The starting design is a nanobody that sits on its target, FAD synthetase from an unclassified Parcubacteria group bacterium, mainly through CDR2 and CDR3.

Target: MISRPPNKVTVQRQPYQTHVVAAGVFDGLHDGHRYYLRAAKRLGDVLTVIVARGQTVQVIKNKTPRYSEKQRRAAVARFPDVDYAVLGNRLSAARPEHRFALLLQLKPDVICLGYDQPVKTPALRRFLNTHGLRTTRIVRARKAPIDKKP

Starting nanobody: QVQLVESVGGLVQPGDSLRLSCAASGPNFDSYNMAWFRQVPGKEREFVSHIGNKILTSYADSVEGRFTISRDSAKRTVYLQMNTLAPEDTAAYYCAAGGRGIAGEPEPDEVLSWGQGTLVTVSS

In silico complex, binder last:
């Protein structure tokens, strides 16, 4: 038996707050991650970060992360700009659309993609439109300048 | 440092409802993410529900639809409304306060302050 997802997430929004969602693996945090998350936070009032599960990284990137998904989530949660850190959806071969199901629970106003994330913006836009999130903005962050310190 | 005190739990019958409250003392209640965990003797504490200081709430699958978490800033109190209680809900319930780490699948070591716990018994 495939185990159930452990948690369900709901949004109880204060009026007029902008909810930003960012995502990544975050395997060994560095200044590039801080730059990305700070940029994402500037897009709104509340930043939720989706941290990829170990299974997701293995399946999509054919890599085993150095740190566990629990360690990576906890480390991201410590960034000052991060309001919430959550684990991503578990992958299912029978239900590939489940990979985006968490976005439907989070109902972001803005999705901030990392500069090199392989998510194709038109495909994500179609998914959001089909599921009632037509007003969600998709923004791709710029690459962090390696030698610049803010 | 925030200090947390849970209400008295109780002994109830299957199908009953019970409301737990958790009073927080100390400054900055609105800055804490709050949660409930529960523990059956001999087992690890398990997540029940979380309510963020901003927009997110979350529930364990086993309680979703039956339990509701809420908070009242004026009273500096967090509530857990438990409906349709079953014997499997019998546990010590703990109020928890923490930072950003209490969301989604929180870890107990991300908790900054725990209440003393309160026993809820649902007769079998």
């Amino acid at each position: 038996m495939i185990s159930r997802p452990p948690n369900k997430v709901t949004v109880q929004r204060q009026p007029y707050q902008t909810h930003v969602v960012a995502a990544g693996v975050f395997d060994g945090l560095h200044d590039g991650h801080r730059y990305y998350l700070r940029a994402a936070k500037r897009l709104g009032d509340v930043l939720t970060v989706i941290v990829a599960r170990g299974q997701t990284v293995q399946v999509i990137k054919n890599k085993t992360p150095r740190y566990s998904e629990k360690q990576r989530r906890a480390a991201v949660a410590r960034f000052p700009d991060v309001d919430y850190a959550v684990l991503g959806n578990r992958l299912s071969a029978a239900r590939p659309e489940h990979r985006f199901a968490l976005l439907l629970q989070l109902k972001p106003d803005v999705i901030c993609l990392g500069y090199d994330q392989p998510v194709k913006t038109p495909a994500l836009r179609r998914f959001l439109n089909t599921h009632g999130l037509r007003t969600t903005r998709i923004v791709r962050a710029r690459k962090a300048p390696i030698d610049k310190k803010p | 440092q925030v200090q947390l005190v849970e209400s008295v739990g109780g002994l109830v019958q299957p199908g009953d409802s019970l409301r737990l409250s958790c009073a927080a003392s100390g400054p900055n209640f609105d800055s804490y993410n709050m949660a409930w965990f529960r523990q059956v003797p001999g087992k690890e504490r398990e997540f029940v529900s979380h309510i963020g200081n901003k927009i997110l709430t979350s529930y364990a699958d086993s309680v979703e639809g039956r339990f509701t978490i809420s908070r009242d800033s004026a009273k500096r109190t967090v509530y857990l409304q438990m409906n349709t209680l079953a014997p499997e809900d019998t546990a010590a319930y703990y109020c928890a306060a923490g930072g950003r780490g209490i969301a989604g699948e929180p870890e107990p070591d991300e908790v900054l302050s725990w209440g003393q716990g309160t026993l809820v018994t649902v007769s079998s």

All structures and binding effects here are computed predictions, not measurements. Numbering runs sequentially along each chain, without an antibody scheme.

CDR2 lies along the target's strand from K8 to V11 and reaches Y84. CDR3 meets the helix bearing the target's K70, R73 and A77. Each round makes swaps in the current lead, initially this design.

Problem: Would the binder bind better or worse after K54D/R100S?

Solution: Far worse, by prediction. In CDR2, K54 forms a salt bridge with the target's D83, while CDR3's R100 hydrogen-bonds to the target backbone at P80 and V82. The variant cannot be placed confidently. Aspartate may repel D83, and serine probably lacks arginine's reach.

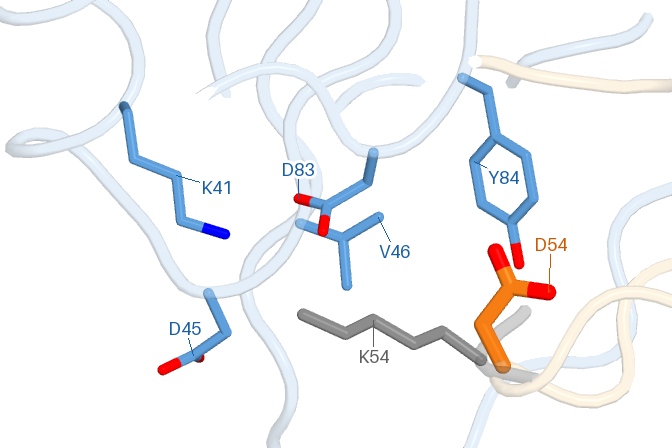
K54D, overlaid on the earlier pose near target K41, D83 and Y84, with the old side chain gray, the new orange and target residues blue. The close-ups each come from a single predicted structure, whose polar contacts are dashed; some don't hold up in repeat predictions, and the text doesn't count them.

Problem: Relative to the current lead, is G52D/S58R a tighter or a looser binder?

Solution: Much looser, in the model. Within CDR2, G52 grazes the target's Y84 and S58 rests against its V9. No reliable pose emerges, perhaps because larger, charged side chains crowd these spots.

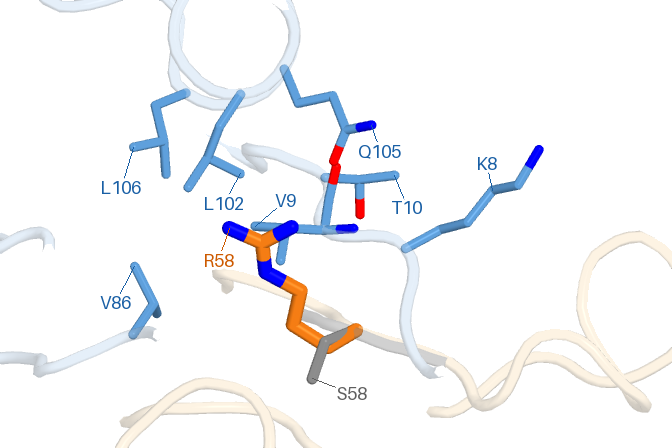
S58R, overlaid on the earlier pose near target K8, V9 and T10.

Problem: Is G101W/E105Y in CDR3 likely to hurt the interaction?

Solution: Yes, a large loss is predicted. G101 hydrogen-bonds through its backbone to the target's R73, and E105 pairs with the target's R53. The new pose is uncertain, but tryptophan adds considerable bulk and tyrosine cannot supply the negative charge.

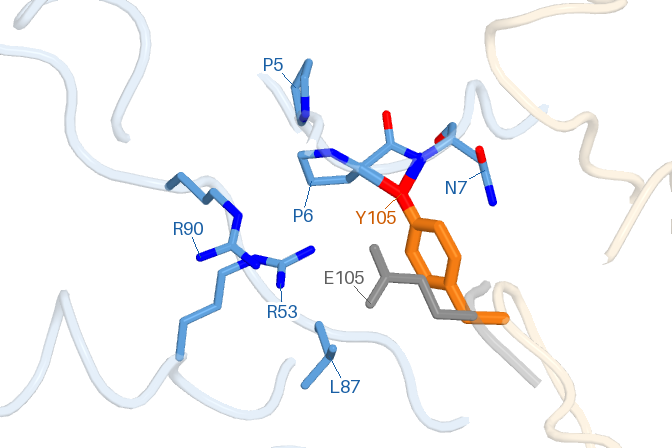
E105Y near target P6, N7 and R53.

Problem: How does I55W/T57Y affect the favourability of binding?

Solution: It is expected to go down. I55 nestles among the target's V11, R13, H19 and V46, while T57 hydrogen-bonds to its T10. The variant has no dependable pose; large rings may fit poorly along this strand.

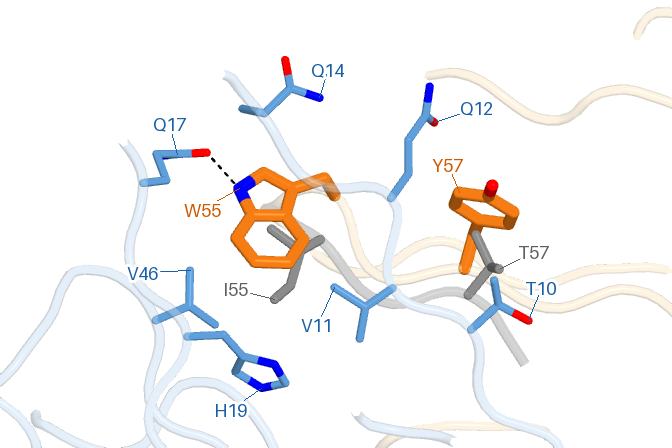
I55W/T57Y near target T10, V11, H19 and V46.

Problem: Would binding be better or worse after P106I?

Solution: Far better, the prediction says, and this becomes the current lead. P106 only brushes the target's R73, and isoleucine makes no lasting contact, so removing proline may help by letting CDR3 resettle. R100 gains a hydrogen bond to the backbone of target A77, I102 settles against target R73, and G101 trades its bond to R73 for backbone pairing with target A85. In CDR2, K54 and L56 lose touch with target V46 and V9, respectively.

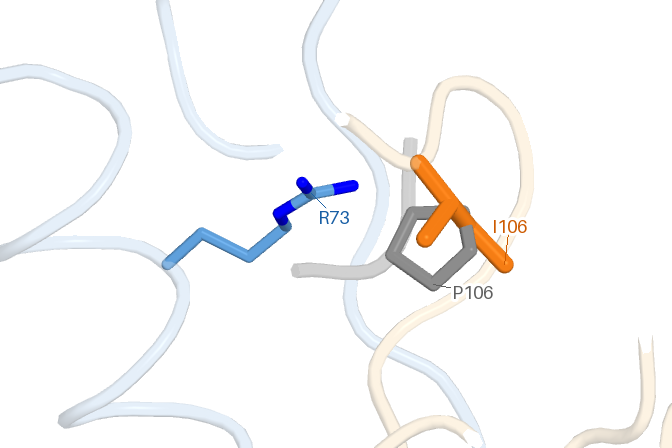
P106I near target R73.

Problem: Is S58Q/E110Q tighter or looser than the current lead?

Solution: Much looser, as computed. S58 lies against the target's V9, and CDR3's E110 forms a salt bridge with its R73. No trustworthy pose results. Lost charge at 110 or extra length at 58 could be responsible.

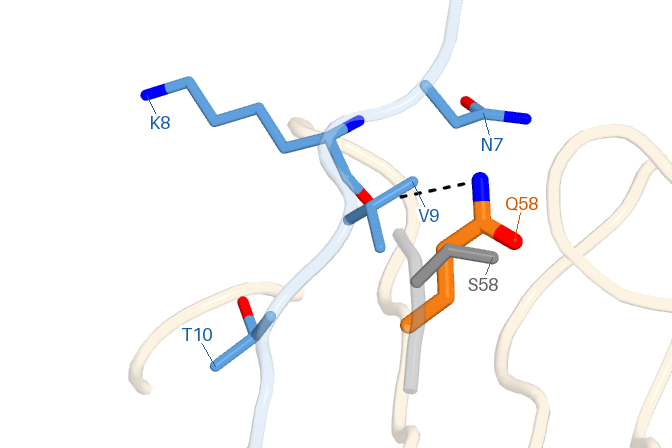
S58Q near target K8, V9 and T10.

Problem: Is R100L/G101A likely to hurt?

Solution: Yes, badly, by prediction. R100 hydrogen-bonds to the target backbone at A77, F79 and V82, whereas leucine merely skims A77. A101 keeps the pairing with target A85 and adds contact with A77, so losing arginine is the likelier cause.

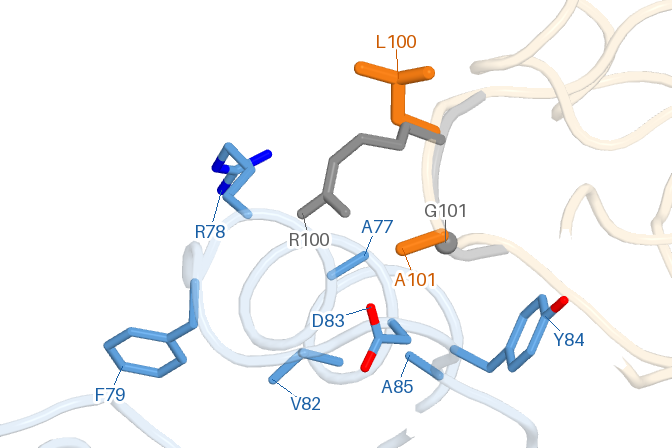
R100L/G101A near target A77, F79, V82 and A85.

Problem: How does I102W/A103V affect binding?

Solution: Its computed favourability falls sharply. I102 leans on the target's R73 and A74, but tryptophan only grazes its Y84. V103 touches target Y84 and V86 yet loses alanine's backbone bonds to R73 and A85. Neighbouring contacts shift too, suggesting that the bulk displaces CDR3.

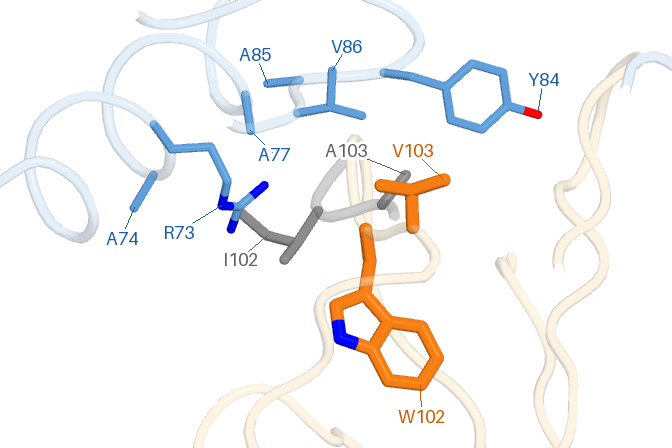
I102W/A103V near target R73, A74, Y84 and A85.

Problem: Better or worse after S58D/Y59R?

Solution: Far worse, in the model. S58 meets the target's V9, and Y59 pairs backbones with its K8. The variant's placement is unresolved; new charges may disturb this stretch of strand pairing.

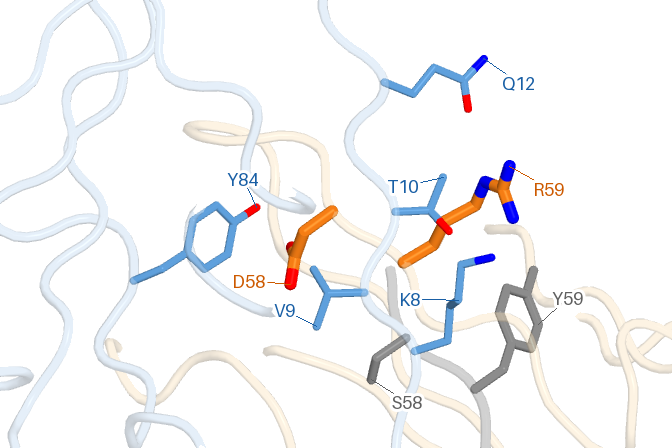
S58D/Y59R, overlaid on the earlier pose near target K8, V9 and T10.

Problem: Is R100Y/E110R tighter or looser?

Solution: It is predicted to be much looser, with no confident placement. Tyrosine probably cannot reproduce R100's bonds to the target backbone, and reversing E110's charge would set it against the target's positive K70 and R73.

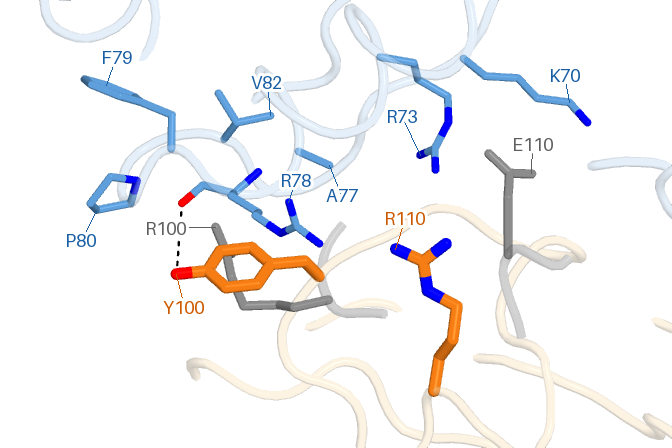
R100Y/E110R near target K70, R73, A77 and V82.

Problem: Is A103V alone likely to hurt?

Solution: Yes, the expected loss is large. Like alanine, valine touches the target's Y84 and keeps backbone bonds to its R73 and A85, so the contacts do not explain the result. Branching may strain the loop.

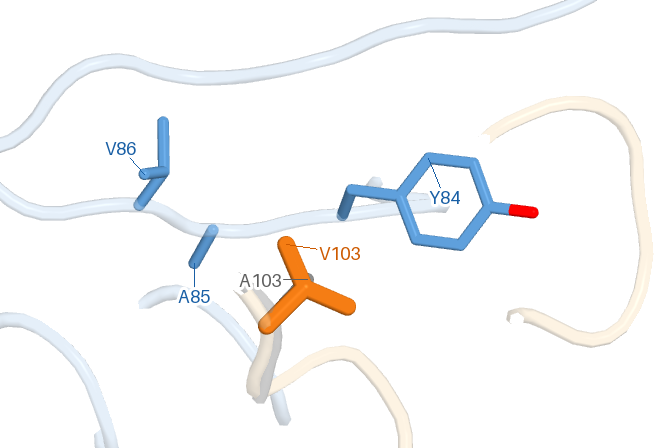
A103V near target Y84, A85 and V86.

Problem: What does N33T/T57P do to the favourability of binding?

Solution: It drops steeply, by prediction, and the pose is uncertain. CDR1's N33 scarcely reaches the target's Y84, while T57 pairs backbones with its T10. Proline has no backbone NH and could break that pairing, though neither swap is isolated.

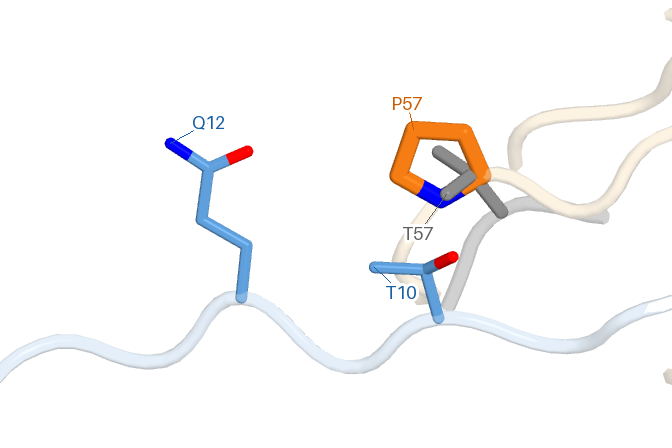
T57P, overlaid on the earlier pose near target T10 and Q12.

Problem: Would L56F/I102M bind better or worse?

Solution: Far worse, as modelled. L56 fits against the target's V11, Y84 and L106, and I102 against its R73 and A74. Both replacements stay hydrophobic, so shape may matter, but no reliable pose is available to tell.

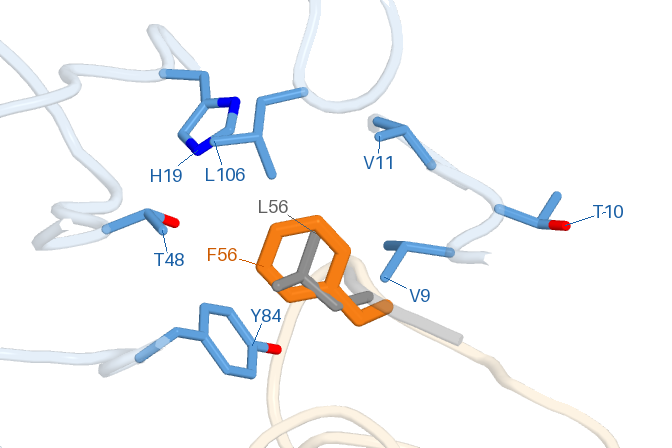
L56F near target V11, Y84 and L106.

Problem: Is D109Q tighter or looser?

Solution: Looser, by prediction. CDR3's D109 forms a salt bridge with the target's K70, which neutral glutamine hardly touches. E110 also loses its packing against that lysine, suggesting that the charge holds this end of the loop in place.

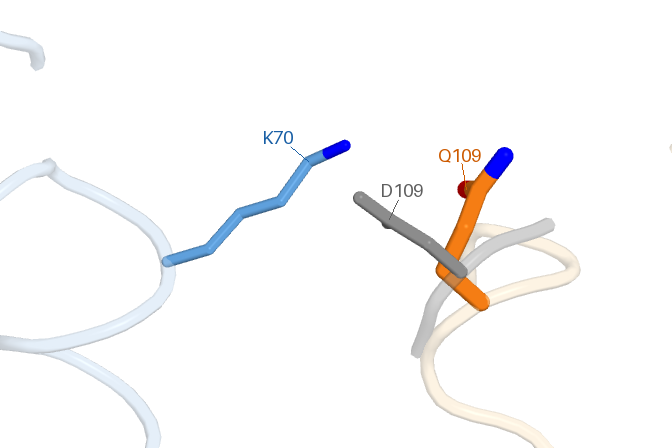
D109Q near target K70.

Problem: Is E107M/D109W likely to hurt?

Solution: Yes, severely, in the model. E107 only brushes the target's K70, while D109 pairs with its charge. Both new side chains lie against K70, but the salt bridge and E110's packing there disappear. Hydrophobic contact seems a poor substitute for charge.

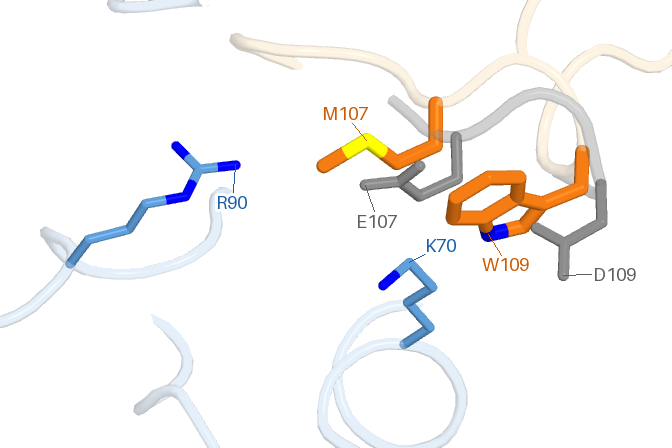
E107M/D109W near target K70 and R90.

Problem: How does S58R alone affect binding?

Solution: Predicted favourability goes far down. Arginine keeps serine's contact with the target's V9 and adds packing and a hydrogen bond to its K8. However, Y59 loses backbone pairing with K8, which may matter more than the added contacts.

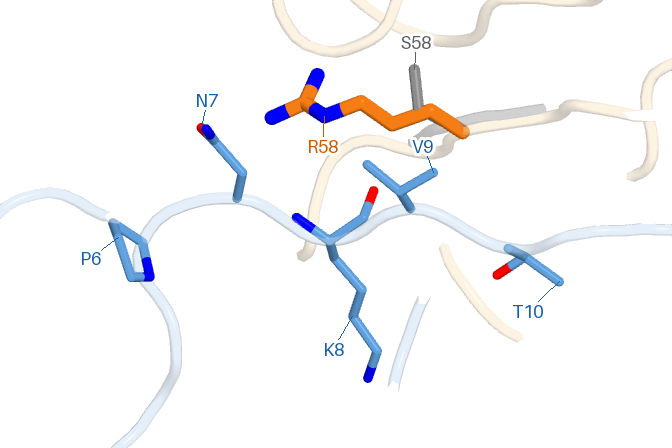
S58R near target K8, V9 and T10.

Problem: Better or worse after T57S/G101A?

Solution: Better, by prediction, and both swaps are kept. S57 preserves backbone pairing with the target's T10. A101 preserves it with target A85, while its methyl group adds packing on A77. E105 gains a salt bridge with target R4, and L56 loses contact with target V11. Neither swap is tested alone, so the credit cannot be divided.

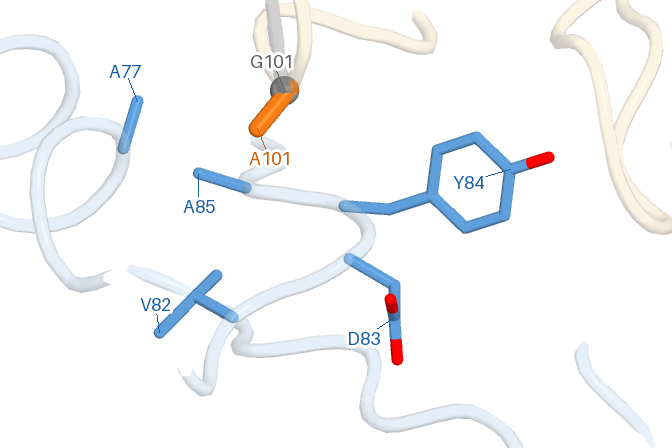
G101A near target A77, Y84 and A85.

The best design carries T57S/G101A/P106I. It is predicted to bind far better than the start, with a confidently modelled interface.

Final nanobody: QVQLVESVGGLVQPGDSLRLSCAASGPNFDSYNMAWFRQVPGKEREFVSHIGNKILSSYADSVEGRFTISRDSAKRTVYLQMNTLAPEDTAAYYCAAGGRAIAGEIEPDEVLSWGQGTLVTVSS

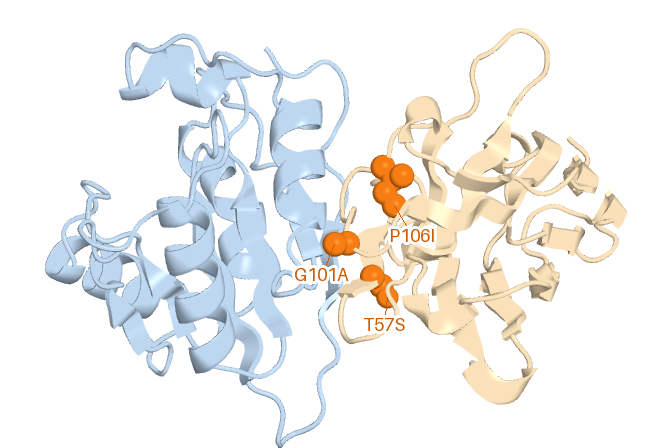
The final complex, with the target pale blue, the binder pale orange and side chains that differ from the start as orange spheres.

For this target, the predictions favor backbone pairing at both loops: binder positions 55, 57 and 59 with target Q12, T10 and K8, and positions 101 and 103 with target A85. They favor small side chains at binder positions 57, 58, 101 and 103, aliphatic ones at 55, 56 and 102, and isoleucine over proline at 106.

The favored charges are the binder's K54 beside target D83, R100 reaching the target backbone around A77 to V82, and acidic residues at 105, 107, 109 and 110 facing the target's R4, R53, K70, R73 and R90. Many of these preferences rest on paired swaps and remain tentative. The clearest things to avoid are arginine at binder position 58, valine at 103 and loss of the charge at 109; bulky aromatic replacements also fare poorly in every combination tried.